# Mutating a nanobody against a flavin reductase

The target is a flavin reductase from Actinomycetes: MAEPAPQPRPVEPGRFRAVMSRFATGVAVVTCVQERFDHAMTANSFTSVSLDPPLVLVCVENDSRFHEAITAAGAWSVSVLDAGSAGRARWFATRGRPLVGQFDSTPTTRSALTGALVLDGAIASLDCRTVAVHPAGDHDIVVGEVLDLAAQAAGGDPLLYFGSRFRGLAPES

The starting nanobody, numbered sequentially along its chain: EVQLVESGGGLVQAGESLRLSCAASGSTSEDGAAGWYRQPPGKQREGVAAILRKGEIFYAESVKGRFAISKANAKNTVYLQMNSLRPEDTAVYYCKVTDDDLEYWGQGTQVTVSS

Predicted complex (target, then binder):
Amino acid sequence: MAEPAPQPRPVEPGRFRAVMSRFATGVAVVTCVQERFDHAMTANSFTSVSLDPPLVLVCVENDSRFHEAITAAGAWSVSVLDAGSAGRARWFATRGRPLVGQFDSTPTTRSALTGALVLDGAIASLDCRTVAVHPAGDHDIVVGEVLDLAAQAAGGDPLLYFGSRFRGLAPES
Amino acid sequence: EVQLVESGGGLVQAGESLRLSCAASGSTSEDGAAGWYRQPPGKQREGVAAILRKGEIFYAESVKGRFAISKANAKNTVYLQMNSLRPEDTAVYYCKVTDDDLEYWGQGTQVTVSS
């Protein structure tokens, strides 16, 4: 005879993903350099952490090429995507894309601070140095100190992620 | 509206020096970050030198010891001194300035280094 557990069981991954898709986010591409190769990962798990010191975080899946790259690099850049960049977001989220040539169709500028590629046209960019890495289940939380940041002078609407789909801001009513 | 005008580019021989200038106009706000970037023929644009708001200076590995960035705040001007130039330094050079957390770019100036 099995007795019922006194504590609730954790939710299943599929249900977790479905419900969490209701939490709208911006979309960013995180970049770094490892062994002279440029690495990129589309992320919606980017957020601010602290004003003083100025800290941000990104969550990186442990079983990924990007995890090894960002851990080894110790410096990375963030490109916050504009509304027209859904294609770029899909591309840098695609597993199995070639390491060499993945930026051939994407205008970029190499940061003097991190050595990483920053996507031209981003509505904001940040250059970061890793200050902590925290294991958290099947991801690591990578915390970065912000060395420099800027927003695009022309402005622009963000690319959003909601319901597992890329979205834009609604027109103002 | 901030406008940036680069000057000082041109054709030089390997081993010579050039000094680039970036004059900012239309803005009187304080000491923002500034940087120099270059785009070699057929390549992506790359950062060459940056000076942050707190005065920290960064250089790309390929130019360390040869290039020097500086600011003349009274003239609202950013400079790039380029010594011991090599053919690989051939590029369009762009100035970037951050003012009130917004970034602005110049139109670029051509530097050509012949062997």
């Amino acid at each position: 005879m099995a007795e019922p557990a006194p504590q609730p069981r954790p939710v299943e991954p599929g249900r977790f993903r479905a419900v969490m898709s209701r939490f709208a986010t911006g979309v960013a591409v995180v970049t770094c350099v490892q062994e002279r190769f440029d690495h990129a990962m589309t992320a919606n798990s980017f957020t601010s952490v602290s004003l003083d010191p100025p800290l941000v975080l990104v969550c990186v899946e442990n079983d990924s090429r990007f995890h090894e790259a960002i851990t080894a690099a110790g410096a990375w850049s963030v490109s916050v995507l504009d509304a027209g960049s859904a294609g770029r977001a899909r591309w840098f989220a695609t597993r199995g894309r070639p390491l060499v040539g993945q930026f051939d169709s994407t205008p970029t500028t190499r940061s003097a601070l991190t050595g990483a590629l920053v996507l031209d046209g981003a509505i904001a960019s940040l250059d970061c140095r890793t200050v902590a890495v925290h294991p958290a289940g099947d991801h690591d939380i990578v915390v970065g100190e912000v060395l420099d940041l800027a927003a695009q002078a022309a402005g622009g609407d963000p690319l959003l992620y909601f319901g597992s789909r890329f979205r834009g801001l609604a027109p103002e009513s | 509206e901030v406008q940036l005008v680069e000057s000082g580019g041109g054709l030089v021989q390997a081993g010579e020096s050039l000094r680039l200038s970036c004059a900012a106009s239309g803005s009187t706000s304080e000491d923002g970050a500034a940087g120099w970037y270059r785009q070699p023929p057929g390549k992506q644009r790359e950062g060459v030198a940056a000076i942050l708001r707190k005065g920290e200076i960064f250089y790309a590995e390929s130019v360390k010891g040869r290039f020097a960035i500086s600011k003349a705040n009274a003239k609202n001007t950013v400079y790039l001194q380029m010594n011991s130039l090599r053919p690989e330094d051939t590029a369009v050079y762009y100035c970037k300035v951050t003012d009130d957390d917004l970034e602005y770019w110049g139109q670029g100036t051509q530097v050509t280094v012949s062997s």

All structures and binding changes here come from a computational model of the interface, and none is measured.

Candidate 1 is p.Leu52Trp, in the binder's CDR2 loop, where leucine rests against target Leu113 and Asp148. Predicted affinity falls sharply. The model finds no convincing way to dock the variant, perhaps because tryptophan's double ring is too large for the space.

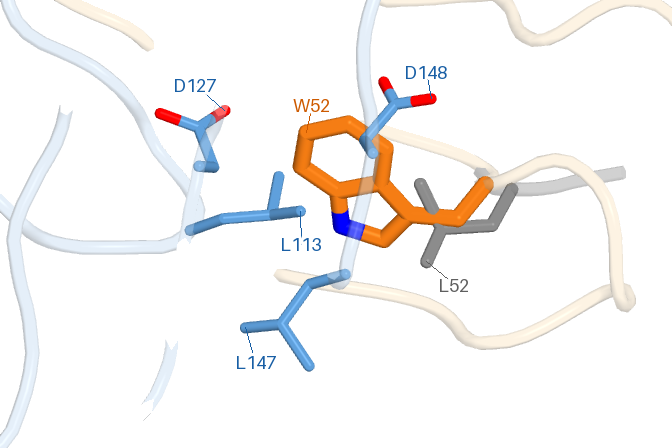
The p.Leu52Trp variant on the earlier pose, with the old side chain gray, the new one orange, and target Leu113, Asp127, Leu147 and Asp148 blue. These views use one predicted model apiece and draw its polar contacts as dashes; the text follows the consensus of the predictions, so the two can differ.

Candidate 2, p.Glu103Asp, shortens a CDR3 residue that touches target Ala150 and forms a backbone hydrogen bond with target Ala151. The variant is predicted to be a much weaker binder than the working design. It has no reliable docked position. Aspartate holds its charge close to the backbone, which may disfavor strand-like pairing with the target.

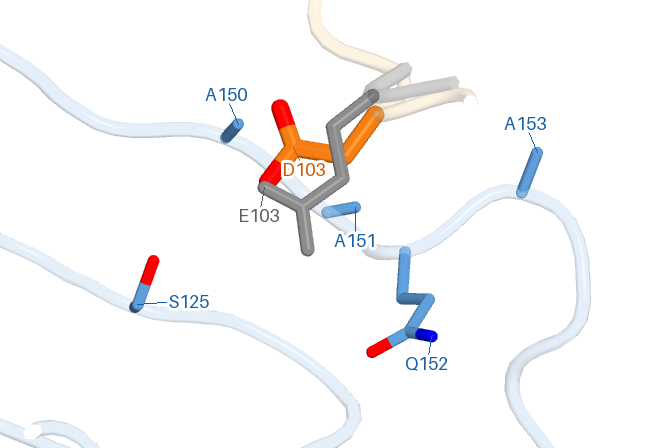
The p.Glu103Asp site with target Ser125 and Ala150 through Ala153.

Candidate 3 is p.Asp101Glu/p.Tyr104Glu. In CDR3, Asp101 pairs backbones with target Ala151, and Tyr104 lies against target Ala153. Swap in both glutamates and the modelled binding ends up far weaker. No dependable complex emerges, and this pair alone cannot show which mutation is responsible.

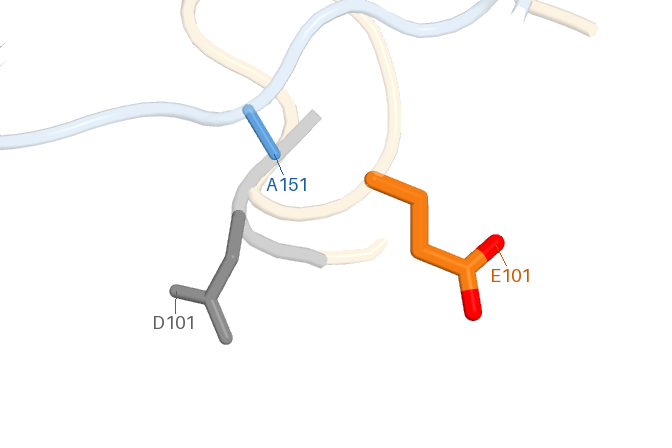
The p.Asp101Glu mutation laid onto the earlier pose, beside target Ala151.

Candidate 4, p.Tyr104Ile, replaces only the tyrosine that meets target Ala153. The variant is predicted to associate more readily, and it becomes the working design. Ile104 makes no lasting contact, but binder Tyr37, Ala50 and Leu52 gain contacts with target Ala112, Leu113 and Leu147, respectively. Binder Arg45 loses its salt bridge to target Asp120, and Leu52 leaves target Asp148. The benefit may come from the binder settling differently onto a hydrophobic patch.

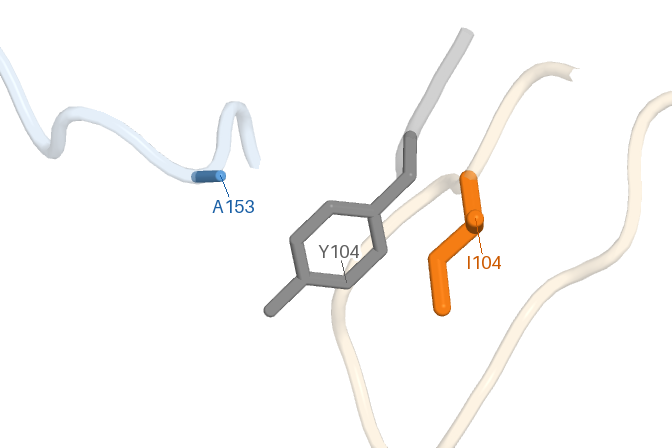
The p.Tyr104Ile site with target Ala153.

Candidate 5 is p.Ala33Val/p.Thr98Tyr. Ala33 in CDR1 grazes target Asp148, while Thr98 in CDR3 hydrogen-bonds to it. Adding these mutations should make binding much weaker, according to the model. The variant cannot be placed with confidence. Both side chains grow, so crowding around target Asp148 is plausible, though either could cause it.

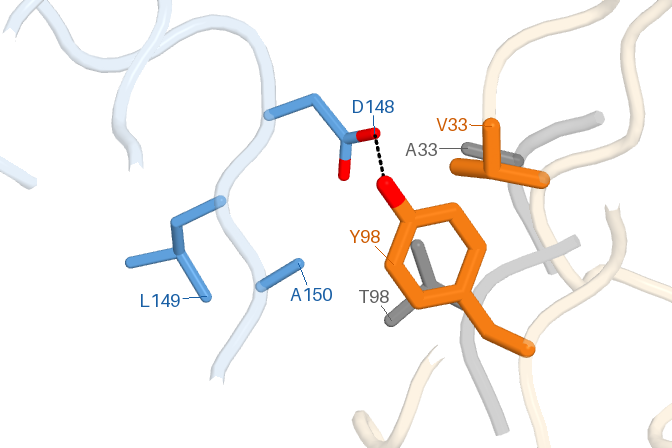
The p.Ala33Val/p.Thr98Tyr sites with target Asp148, Leu149 and Ala150.

Candidate 6, p.Thr98Ser/p.Leu102Phe, changes that same threonine and a CDR3 leucine lying on target Ala151 and Ala153. Relative to the working design, the predicted interaction is far weaker. Yet Ser98 keeps the hydrogen bond, and Phe102 touches both alanines plus target Gln152. The contacts do not explain the loss or assign it to either mutation.

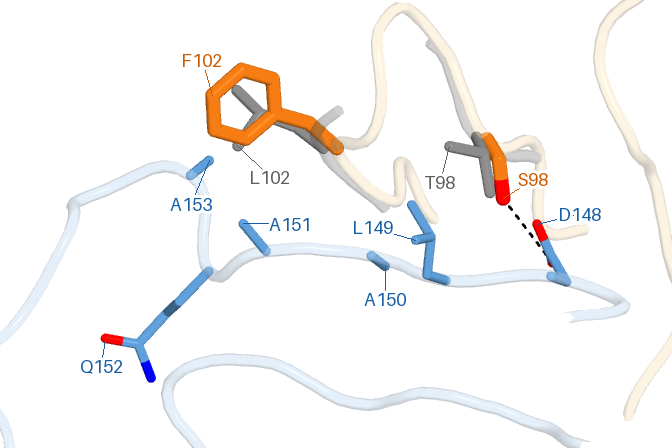
The p.Thr98Ser/p.Leu102Phe sites with target Asp148 through Ala153.

Candidate 7 is p.Leu52Gln, at the binder leucine that now sits against target Leu113 and Leu147. Computed affinity drops steeply. No trustworthy pose remains, and a polar amide is probably a poor partner for two oily leucines.

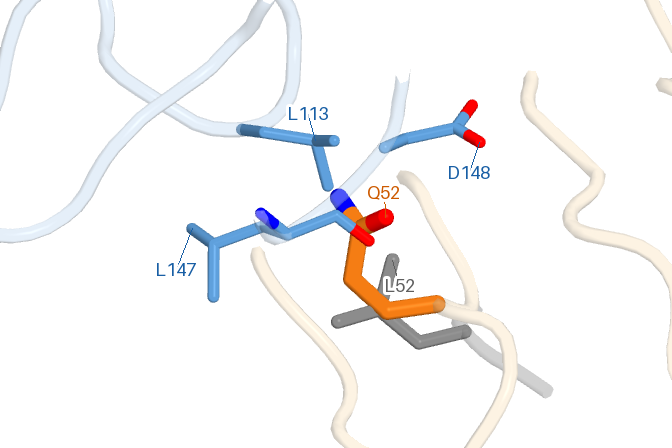
The p.Leu52Gln variant on the earlier pose, with target Leu113, Leu147 and Asp148.

Candidate 8, p.Ala50Phe, enlarges a CDR2 residue in contact with target Leu113. Built from the working design, this variant is predicted to be the weaker binder. The ring reaches target Leu113 and Asp148, but binder Tyr37 loses target Ala112 and binder Leu52 loses target Leu147. The extra bulk seems to push its neighbors off their partners.

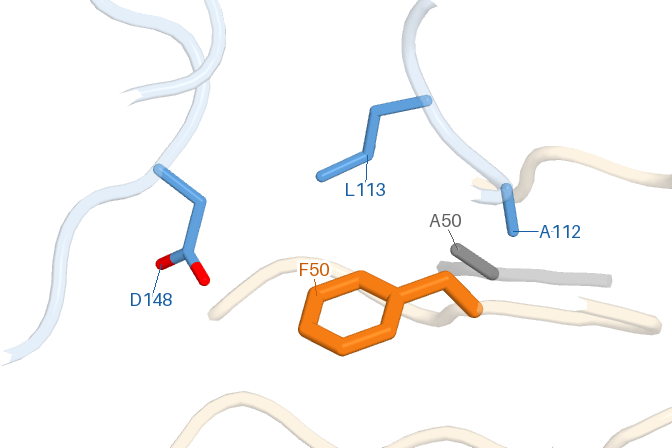
The p.Ala50Phe site with target Ala112, Leu113 and Asp148.

Candidate 9 is p.Asp101Glu alone, at the binder residue whose backbone bonds to target Ala151. Swap it in and the nanobody ends up a stronger predicted binder, so Glu101 joins Ile104 in the working design. The backbone bond persists, and binder Tyr37 gains a hydrogen bond to the backbone of target Ala112, suggesting an indirect effect. Glu104 now looks the likelier cause of candidate 3's loss.

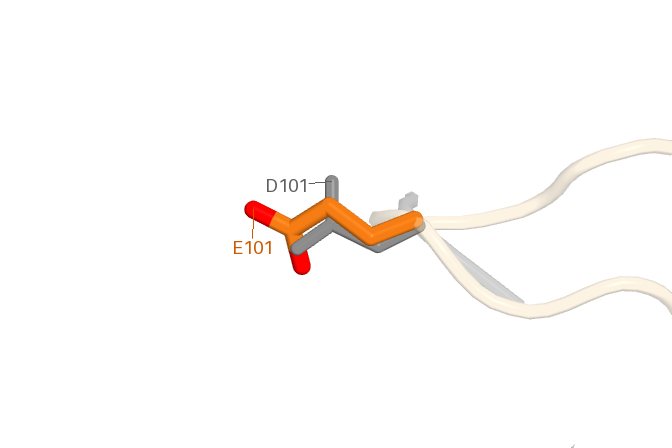
The p.Asp101Glu site, with no target residue close enough to draw.

Candidate 10, p.Ser29Asp, adds a charge at a CDR1 position with no persistent target contact. The variant is expected to associate about as readily as the working design and is not kept. Asp29 also finds no steady partner, which probably explains the indifference.

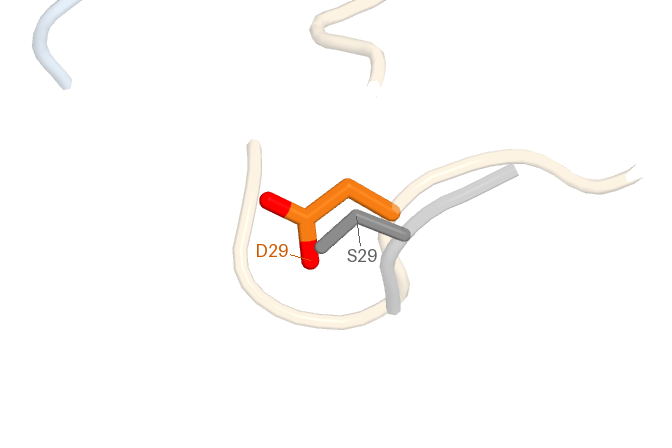
The p.Ser29Asp site, with no target residue in drawing range.

Candidate 11 is p.Thr98Met, removing the binder hydroxyl at the position that hydrogen-bonds to target Asp148. Adding this mutation is predicted to weaken binding greatly. The model cannot settle on a complex. Methionine is longer and its side chain cannot donate a hydrogen bond, and either difference could matter.

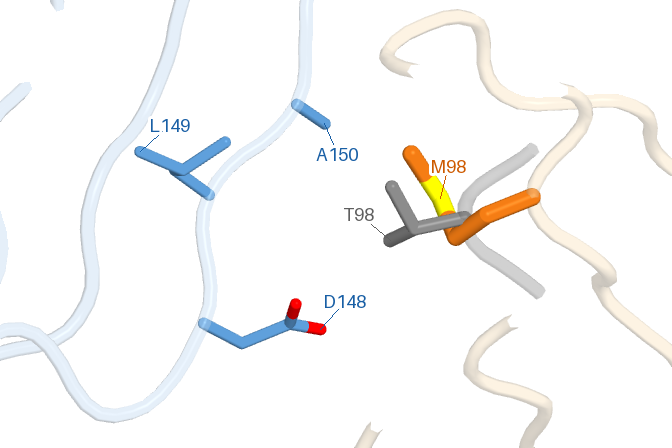
The p.Thr98Met site with target Asp148, Leu149 and Ala150.

Candidate 12, p.Glu103Leu, takes the charge off the binder residue that touches target Ala150 and pairs backbones with target Ala151. Relative to the working design, the modelled interaction is about equally strong, and glutamate stays. Leucine preserves both contacts, so the charge appears dispensable.

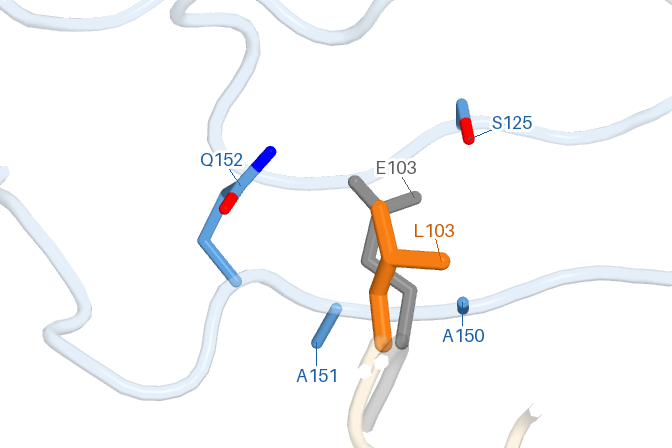
The p.Glu103Leu site with target Ser125, Ala150, Ala151 and Gln152.

Candidate 13 is p.Phe58Ala, removing a CDR2 ring that covers target Leu113 and Leu147. Predicted affinity is much worse. No credible docking is found, likely because a methyl group cannot replace the ring's broad hydrophobic surface.

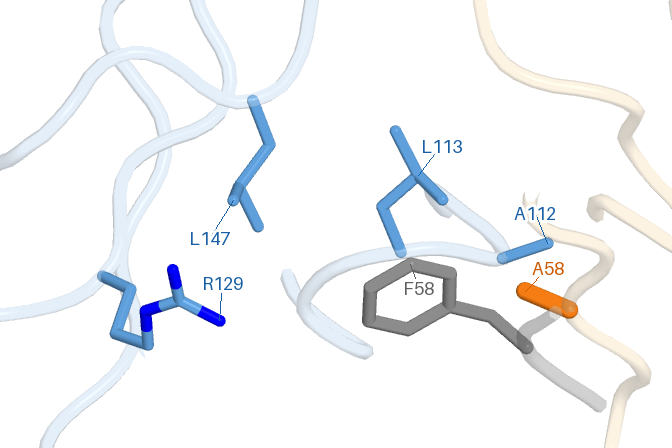
The p.Phe58Ala site with target Ala112, Leu113, Arg129 and Leu147.

Candidate 14, p.Glu103Gln, turns the binder's acid beside target Ala150 and Ala151 into an amide. The variant is computed to bind about as well as the working design and is not carried forward. Both contacts survive again. With glutamate, leucine and glutamine all accepted, aspartate's problem plausibly lies in its effect on the backbone.

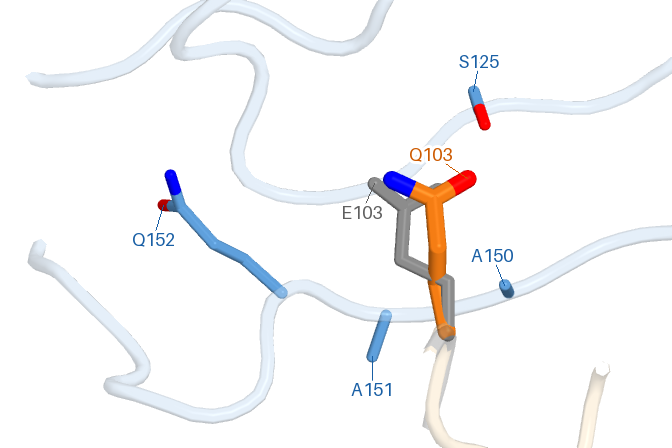
The p.Glu103Gln site with target Ser125, Ala150, Ala151 and Gln152.

Candidate 15, p.Ala34Leu/p.Ile104Tyr, enlarges a CDR1 residue and restores the original CDR3 tyrosine. Neither outgoing residue has a steady target contact. Swap in the pair and predicted binding ends up stronger, so both enter the working design. Neither new residue holds on to the target either. Binder Thr98 now nestles against target Asp148, while binder Leu52 loses target Leu147 and binder Glu103 loses its backbone bond to target Ala151. An internal adjustment of the loops is possible, but the contacts give no clear explanation, and neither mutation can take sole credit.

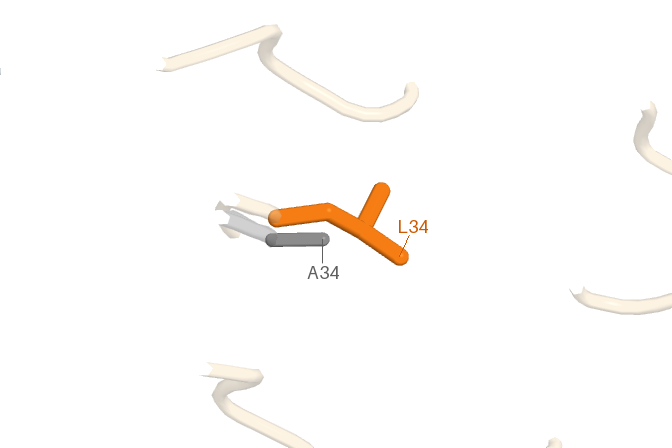
The p.Ala34Leu site, with no target residue near enough to show.

Candidate 16 is p.Leu102Glu, at the binder leucine resting on target Ala151 and Ala153. The variant is predicted to associate less readily than the working design. Glu102 only brushes the alanines, and binder Ala33 loses its backbone hydrogen bond to target Asp148. A carboxylate probably suits this small nonpolar surface poorly.

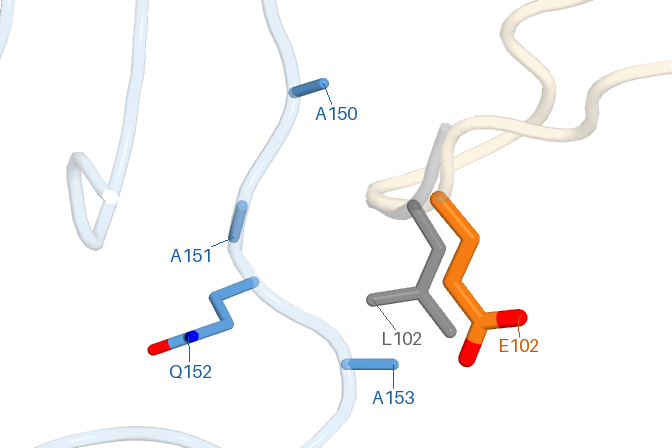
The p.Leu102Glu site with target Ala150 through Ala153.

Candidate 17, p.Glu101Ile, puts a branched hydrophobic residue where the binder's backbone bonds to target Ala151. Adding it should make little difference to modelled binding, and the working design keeps glutamate. Ile101 makes the same bond, consistent with a position that engages the target through its main chain.

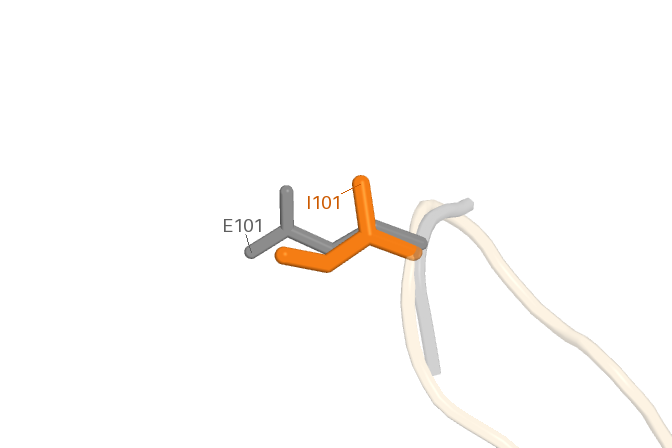
The p.Glu101Ile site, with no target residue close enough to draw.

Candidate 18 is p.Gly32Ala, at a CDR1 glycine that lightly touches target Asp148. Relative to the working design, it makes the predicted interaction far weaker. The variant has no well-defined pose. There may be no room for a methyl group, or the loop may need backbone angles that favor glycine.

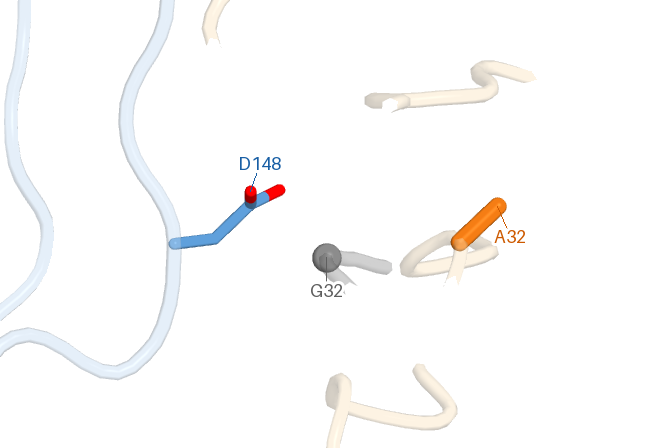
The p.Gly32Ala variant on the earlier pose, with target Asp148.

The best design is candidate 15, which has a confidently modelled interface and is predicted to bind far better than the start. Because position 104 returns to tyrosine, its net change is p.Ala34Leu/p.Asp101Glu.

Its sequence: EVQLVESGGGLVQAGESLRLSCAASGSTSEDGALGWYRQPPGKQREGVAAILRKGEIFYAESVKGRFAISKANAKNTVYLQMNSLRPEDTAVYYCKVTDDELEYWGQGTQVTVSS

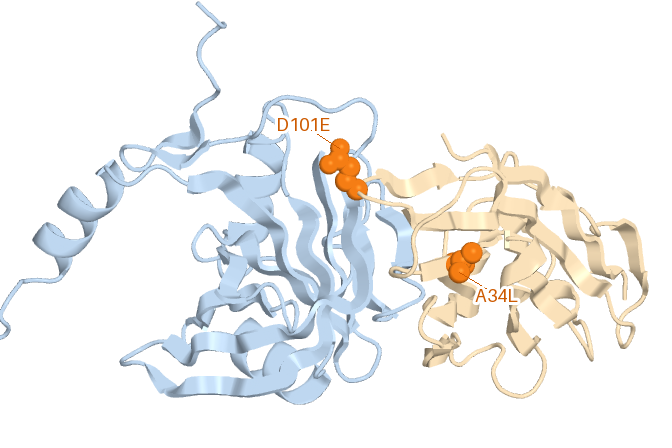
The whole final complex, with the target pale blue, the binder pale orange and the side chains that differ from the start as orange spheres.

The predictions favor a binder that covers target Leu113 and Leu147 with well-fitted hydrophobic groups: a small alanine at 50, a leucine at 52 and a phenylalanine at 58. Nearby, binder Glu56 forms a salt bridge with target Arg129, and framework residues Tyr37, Gln44, Arg45 and Gly47 hold target Thr106 through Ala112 with hydrogen bonds and packing. No candidate changes these five residues, so their tolerance is unknown.

Around target Asp148, the predictions favor the binder's compact Gly32, Ala33 and hydrogen-bonding Thr98. Along target Ala150 through Ala153, they favor backbone pairing from binder position 101, with glutamate or isoleucine, followed by leucine at 102 and glutamate, glutamine or leucine at 103. Positions without steady target contact also deserve attention, as the paired change at 34 and 104 suggests.

On this computed evidence, the binder changes to avoid are large rings at 50 or 52, polar replacements for Leu52 or Leu102, loss of the Phe58 ring, added bulk near target Asp148, aspartate at 103 and probably glutamate at 104.